Side-chain swaps in a minibinder against a RelE/ParE family toxin

The target was a type II toxin-antitoxin system RelE/ParE family toxin from the Rhizobium/Agrobacterium group.

Target sequence: MVIKSRSPVWTTAARLDVAKDHAFIADQNLAAADRLVRDNRRKVHSMAELGLTGVAKEDFGSGVRSIAYLERLIFFRVQDTELIILRVLHGHQDISDIDFKQEEN

Starting binder sequence: SEREERIAVLFELGGILYNLSEDPELKRELRAAERALRADPGSNARLSRYRSVYIAIFRSIVRAEARRR

All structures and binding effects were predicted by a computer model, and none was measured.

Step 1. I16V shortened a branched side chain in helix 1 of the binder. The starting design, which served as the baseline, could not be placed reliably on the target, so the partners of I16 were unknown. Set against it, the variant was predicted to be a roughly equivalent binder and was not kept. It did take a defined position, with V16 against target R15, L16 and A19, suggesting that valine could fit this largely nonpolar patch.

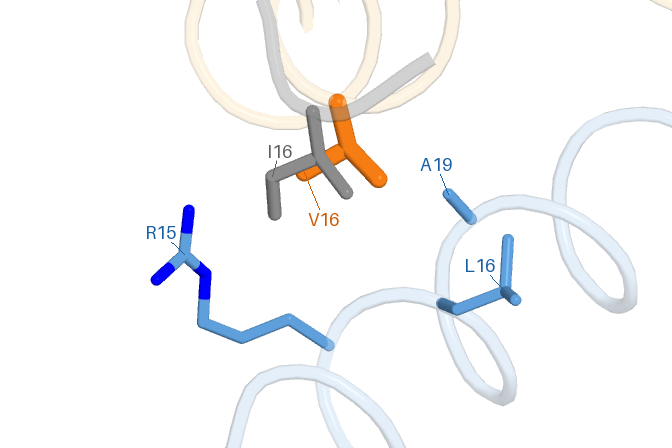
I16V beside target R15, L16 and A19, with the old side chain in gray, the new one in orange and target residues in blue. These views use one predicted model apiece and draw its polar contacts as dashes; a bond that most other predictions lack is treated as absent in the text.

Step 2. V9E and L10A added a negative charge to helix 1 and trimmed the leucine next to it. Neither original residue had assignable contacts. The binding outlook was likely negative, and both swaps were dropped. The variant's placement was also uncertain. Losing nonpolar surface may have hurt, but the effects of the two swaps could not be separated.

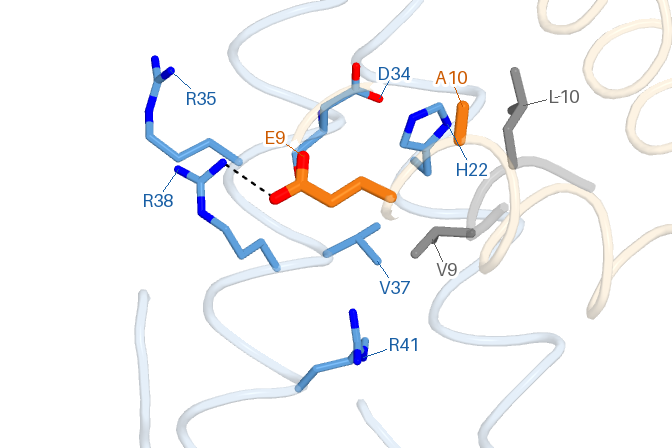
V9E and L10A, shown with target H22, D34, R35, V37, R38 and R41.

Step 3. I55E put a carboxylate in place of a helix 3 isoleucine whose partners were unresolved. The model's guess was that this weakened binding, so I55 stayed. No dependable arrangement of the complex emerged. One possible reason was that glutamate, which is costly to strip of water, substituted poorly for a packing residue.

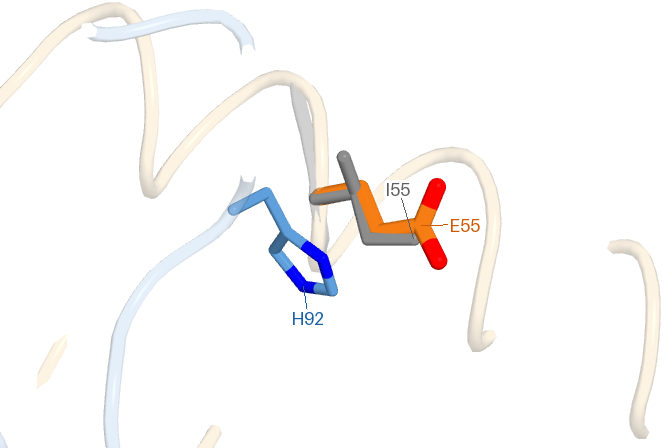
I55E and target H92, with the old binder laid onto the new pose.

Step 4. V9A removed two methyl groups from binder position 9, where contacts were still unknown, and left L10 intact. The takeaway from the prediction was that binding deteriorated, and the swap was discarded. There were no trustworthy contacts to explain it, although alanine may have offered too little side chain here.

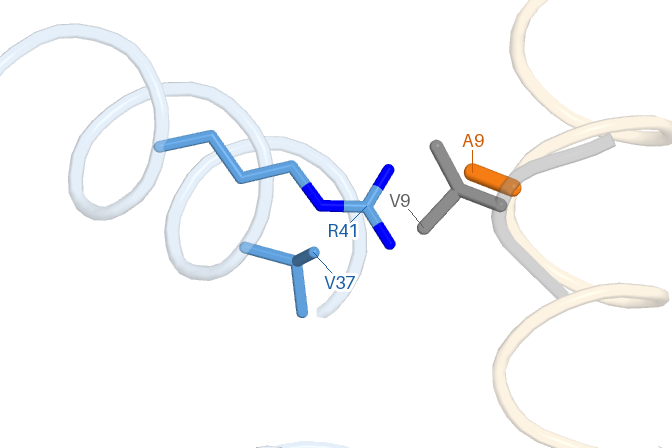
V9A, shown with target V37 and R41.

Step 5. I16W placed a broad indole ring at the binder position where valine had met target R15, L16 and A19. Compared with the baseline, the variant was modelled as a weaker binder and was set aside. Unlike the valine variant, it found no clear seat on the target, which suggested that the site tolerated a slightly smaller residue better than a much larger one.

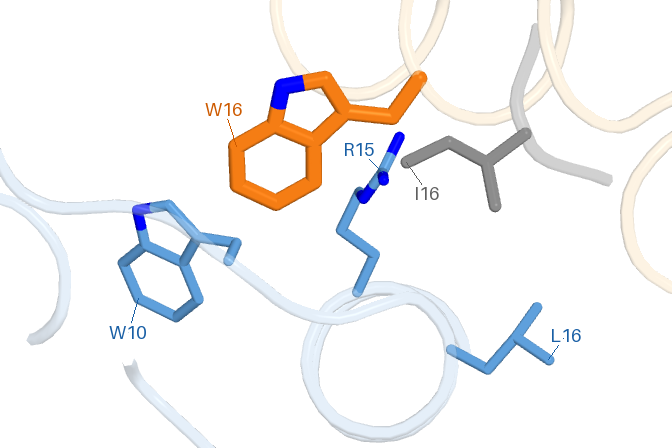
I16W, shown with target W10, R15 and L16.

Step 6. Y54Q exchanged a helix 3 tyrosine, with no established partners, for a flexible amide. The computed outlook for binding was negative, and Y54 was retained. The complex remained poorly defined. Glutamine can still form hydrogen bonds, so the loss may have reflected the missing ring or the shorter reach.

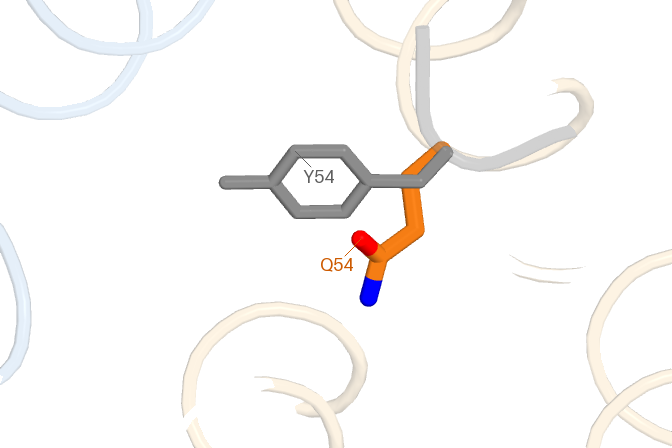
Y54Q, with the old binder laid onto the new pose and no target residue close enough to draw.

Step 7. R59S replaced a long, positively charged helix 3 residue, its contacts likewise undetermined, with a short neutral one. The best estimate was that the swap weakened binding, and it was not carried forward. With no reliable structure, a need for charge or length at this position was only a conjecture.

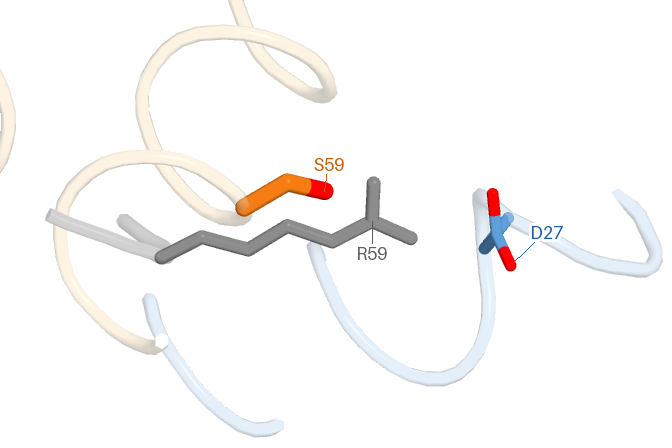
R59S, shown with target D27.

Step 8. R51F and F58Y changed helix 3 in two places, trading a charge for an aromatic ring and adding a hydroxyl to an existing ring. What the old residues touched was unknown. Predicted binding held about steady, and the baseline stood. Since neither design had a settled position on the target, the tie said little about either site.

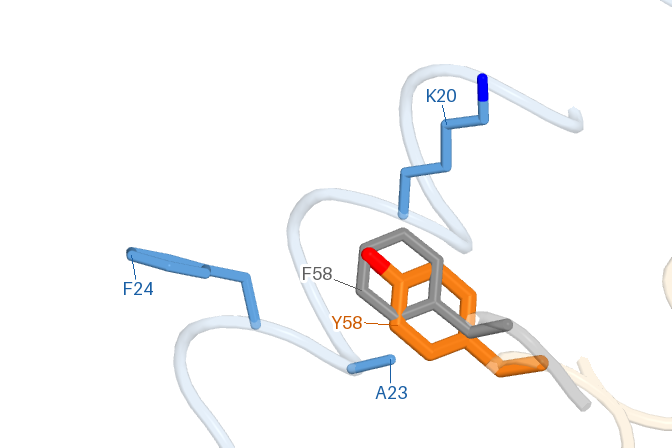
F58Y, shown with target K20, A23 and F24.

Step 9. L10E made a helix 1 leucine acidic, while R59K exchanged one positive residue for another in helix 3. Neither old side chain had known partners. Against the baseline, this variant was expected to be a weaker binder and was dropped. Its contacts could not be read with confidence. Both variants lacking L10 had now lost ground, hinting that the leucine was useful, though each carried a second swap.

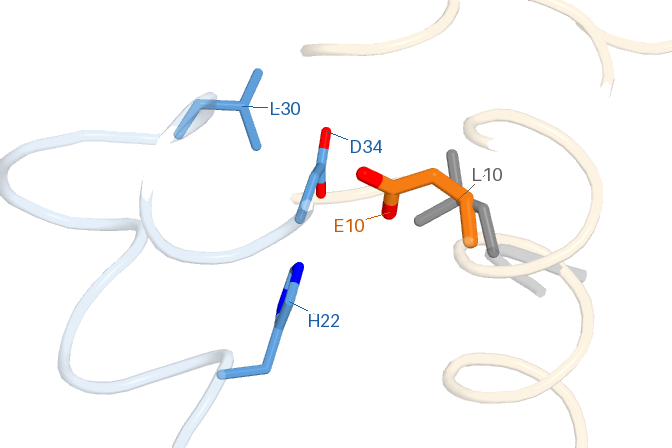
L10E, shown with target H22, L30 and D34.

Step 10. R59K was made alone on the starting design, where the arginine's contacts were unresolved. The binding outlook was likely positive, and the variant became the baseline. The complex was now well defined, with binder K59 forming a salt bridge to target D27. Arginine is also positive, so charge alone could not explain the gain; lysine's compact tip may have fitted better while keeping the charge and reach that serine lacked. The result also pointed to L10E as the liability in step 9.

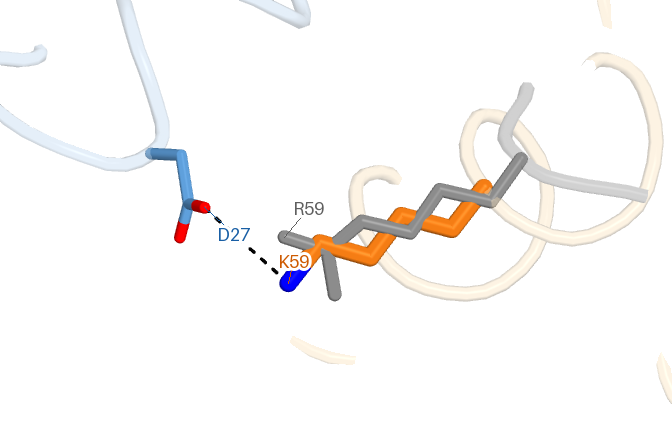
R59K, shown with target D27.

Step 11. R51F replaced a binder arginine that rested against target L30 in the new baseline. The model's guess was that binding weakened, so R51 stayed. The phenylalanine lay against target A26 instead of L30. Arginine's long, flexible chain and polar tip probably suited this end of the target helix better than a rigid ring, a preference the poorly defined complexes of step 8 may have hidden.

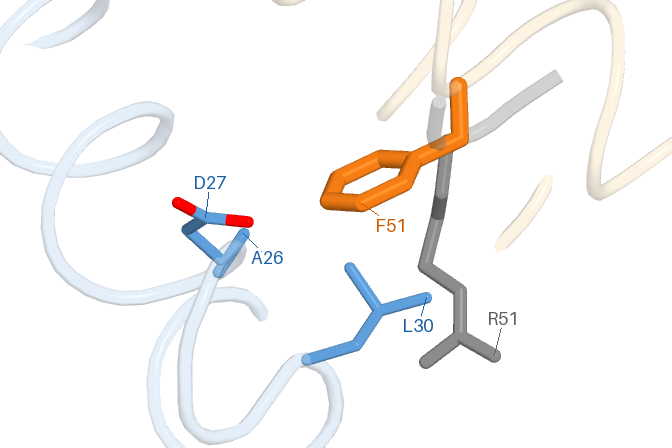
R51F, shown with target A26, D27 and L30.

Step 12. I16W and F58R altered binder helices 1 and 3 together. I16 had contacted target R15, L16 and A19, while F58 had covered target K20, A23 and F24. The takeaway was that predicted binding deteriorated sharply, and the pair was rejected. The binder lost its defined placement. Tryptophan had already been unfavorable alone, and a positive charge near target K20 may have added to the damage, although F58R was not isolated.

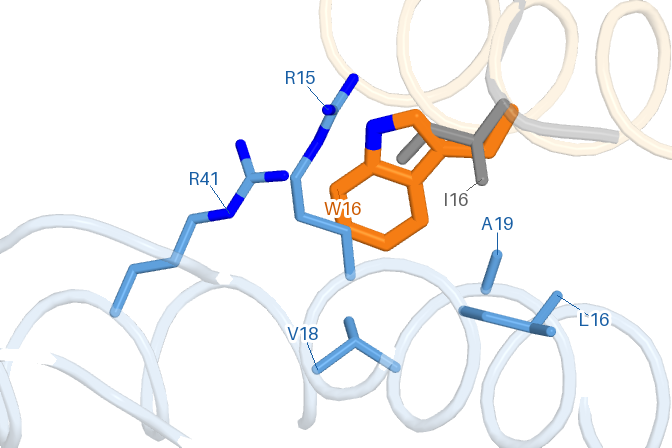
I16W with target R15, L16, V18, A19 and R41, the variant laid onto the earlier design's pose.

Step 13. F58Y, on its own, added a hydroxyl to the binder ring that lay over target K20, A23 and F24. Set against the baseline, the variant was computed to be an approximately equivalent binder, and F58 remained. Tyrosine kept the contacts with target K20 and A23 but not F24. The similar ring apparently did much the same job, with no evident benefit from the hydroxyl.

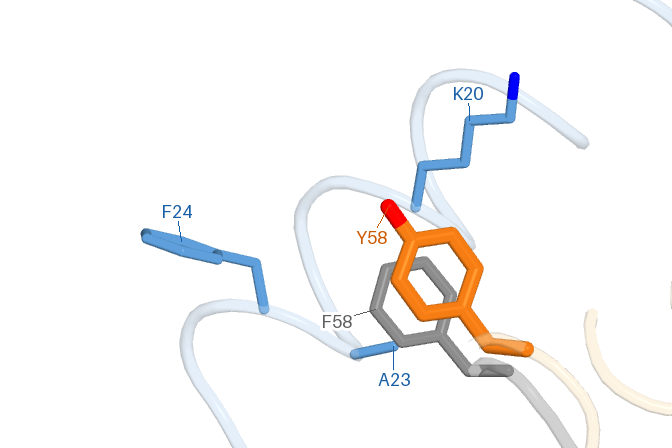
F58Y, shown with target K20, A23 and F24.

Step 14. F58V and E65S shortened two helix 3 side chains. F58 had leaned on target K20, A23 and F24, and E65 had formed a salt bridge with that same K20. The predicted binding outlook was strongly negative, and neither swap was kept. The variant could no longer be positioned reliably. Serine could not supply the charge pair, and valine's branching is relatively unfavorable in a helix, so either change or both could have been responsible.

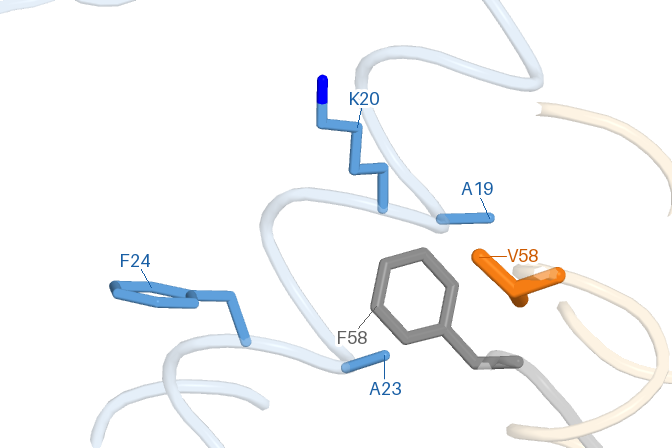
F58V, shown with target A19, K20, A23 and F24.

Step 15. F58W enlarged the binder ring facing target K20, A23 and F24. The expectation from the model was weaker binding, and the baseline was unchanged. Tryptophan still met target A23 and F24 but lost K20. Taken with the neutral tyrosine result, this suggested that the space between the helices accepted a single ring more readily than a fused pair.

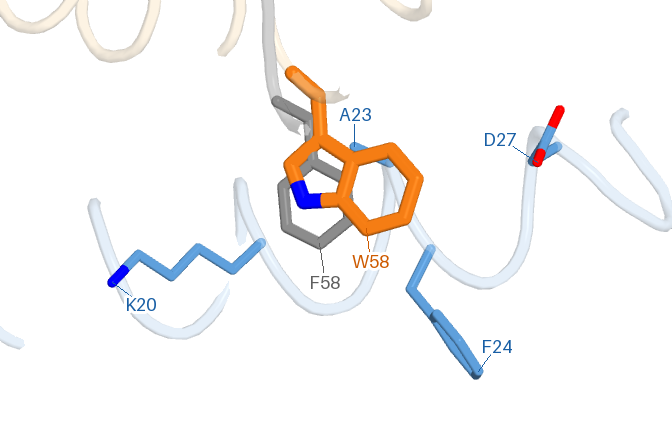
F58W, shown with target K20, A23, F24 and D27.

Step 16. I16N introduced a polar amide where the binder's isoleucine had nestled against target R15, L16 and A19. Modelled binding deteriorated greatly, and the swap was discarded. No reliable placement survived. Because the smaller valine had been tolerated, albeit in the starting design, polarity seemed a likelier cause than size. Asparagine matches a nonpolar patch poorly and also tends to destabilize helices.

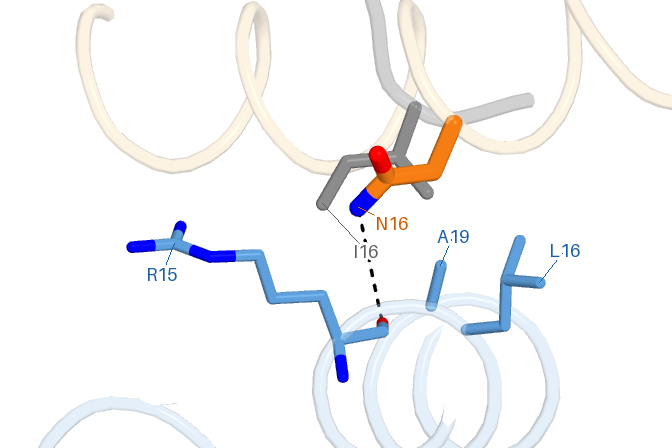
I16N, shown with target R15, L16 and A19.

Step 17. V9T gave helix 1 a hydroxyl in place of a methyl group, and F58A removed the ring from helix 3. V9 had only grazed target V37, whereas F58 had sat against target K20, A23 and F24. Set against the baseline, the variant was predicted to be a far stronger binder, and both swaps were carried forward alongside R59K. T9 lightly brushed target H22, D34 and V37, and A58 made only slight contact with target A23 and F24. Elsewhere, binder R6, L20 and K59 gained packing against target L30, T12 and F24, respectively, while binder I16 lost target A19. A small, helix-friendly alanine may have let the binder settle differently, and threonine may have suited its partly polar surroundings. Neither swap was tested alone, so the gain belonged to the pair.

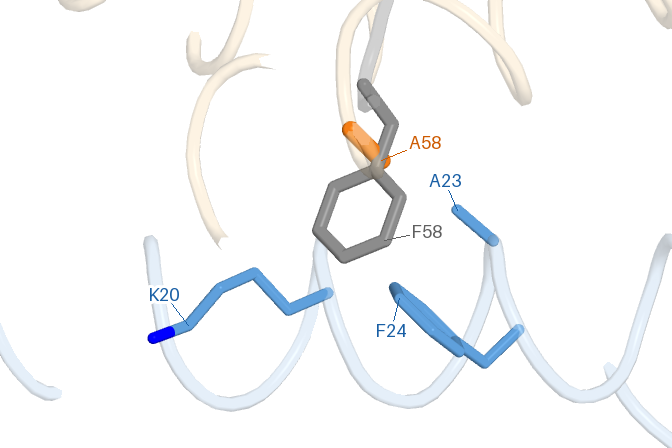
F58A, shown with target K20, A23 and F24.

Step 18. R6I replaced a helix 1 arginine that lay along target L30 and formed a salt bridge with target D34. The binding outlook was likely neutral, and R6 was retained. Isoleucine touched both target residues but gave up the charge pair. Binder T9 gained a hydrogen bond to target D34 and firmer contact with target V37, while binder E5 came close to the like charge of D34. These gains and costs plausibly cancelled.

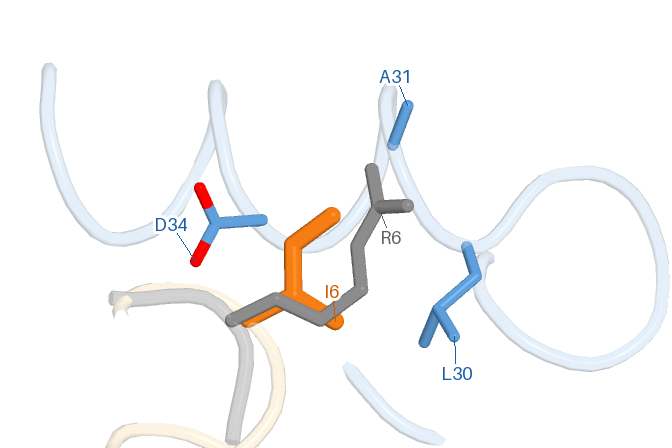
R6I, shown with target L30, A31 and D34.

Step 19. L20A cut back a helix 1 leucine that contacted target T12 and L16. The model's guess was that this strengthened binding, and the variant became the baseline. A20 kept only target L16, but binder I16 gained packing against target L16 and A19, and binder L17 reached target K20. The leucine may have been propping this end of the helix away from the target, so that trimming it helped its neighbors fit.

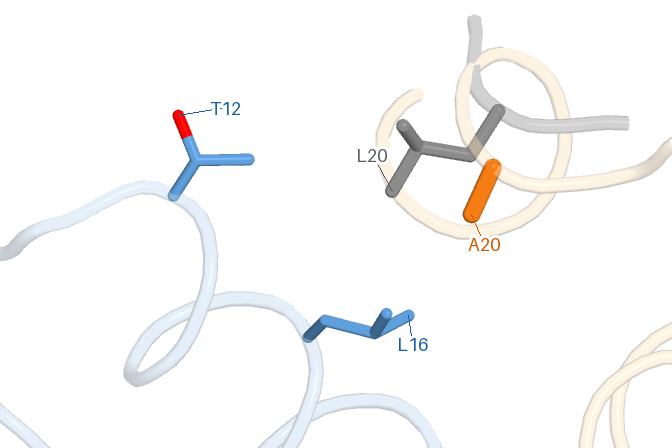
L20A, shown with target T12 and L16.

The best design overall came from step 19. It carried V9T, L20A, F58A and R59K, had a confidently modelled interface, and was predicted to bind far better than the start.

Final binder sequence: SEREERIATLFELGGILYNASEDPELKRELRAAERALRADPGSNARLSRYRSVYIAIAKSIVRAEARRR

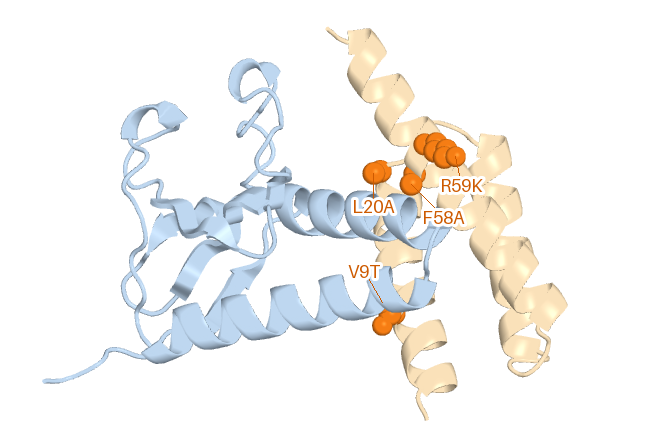
The whole final complex, with the target in pale blue, the binder in pale orange and the side chains that differ from the start as orange spheres.

The predictions favored a binder that laid helices 1 and 3 along the target helix running through R15 to D27. On helix 1, medium-sized aliphatic residues supplied the packing: L10 against target L30, L13 against A19 and H22, I16 against R15, L16 and A19, and L17 against A19 and K20. On helix 3, Y54 rested on target H22 and A23 and hydrogen-bonded to H22, I55 met target D27, and V62 covered target K20 and F24.

Complementary charges surrounded this core. Binder K59 paired with target D27, E65 with target K20, E12 with target R41 and R6 with target D34, although isoleucine served about as well at position 6. Binder R51 lay against target L30 and hydrogen-bonded to the backbone of target A26. Binder E12, L13, L17 and V62 were never varied, so their roles rested on modelled contacts alone.

The predictions preferred lysine at binder position 59, alanine at 20, and alanine at 58 together with threonine at 9. They disfavored tryptophan at 16 or 58, asparagine at 16, glutamate at 10 or 55, alanine at 9, phenylalanine at 51, glutamine at 54, serine at 59, and F58V combined with E65S. Overall, they favored a nonpolar core edged with matching charges, with small side chains where bulk might hold the helices off the target.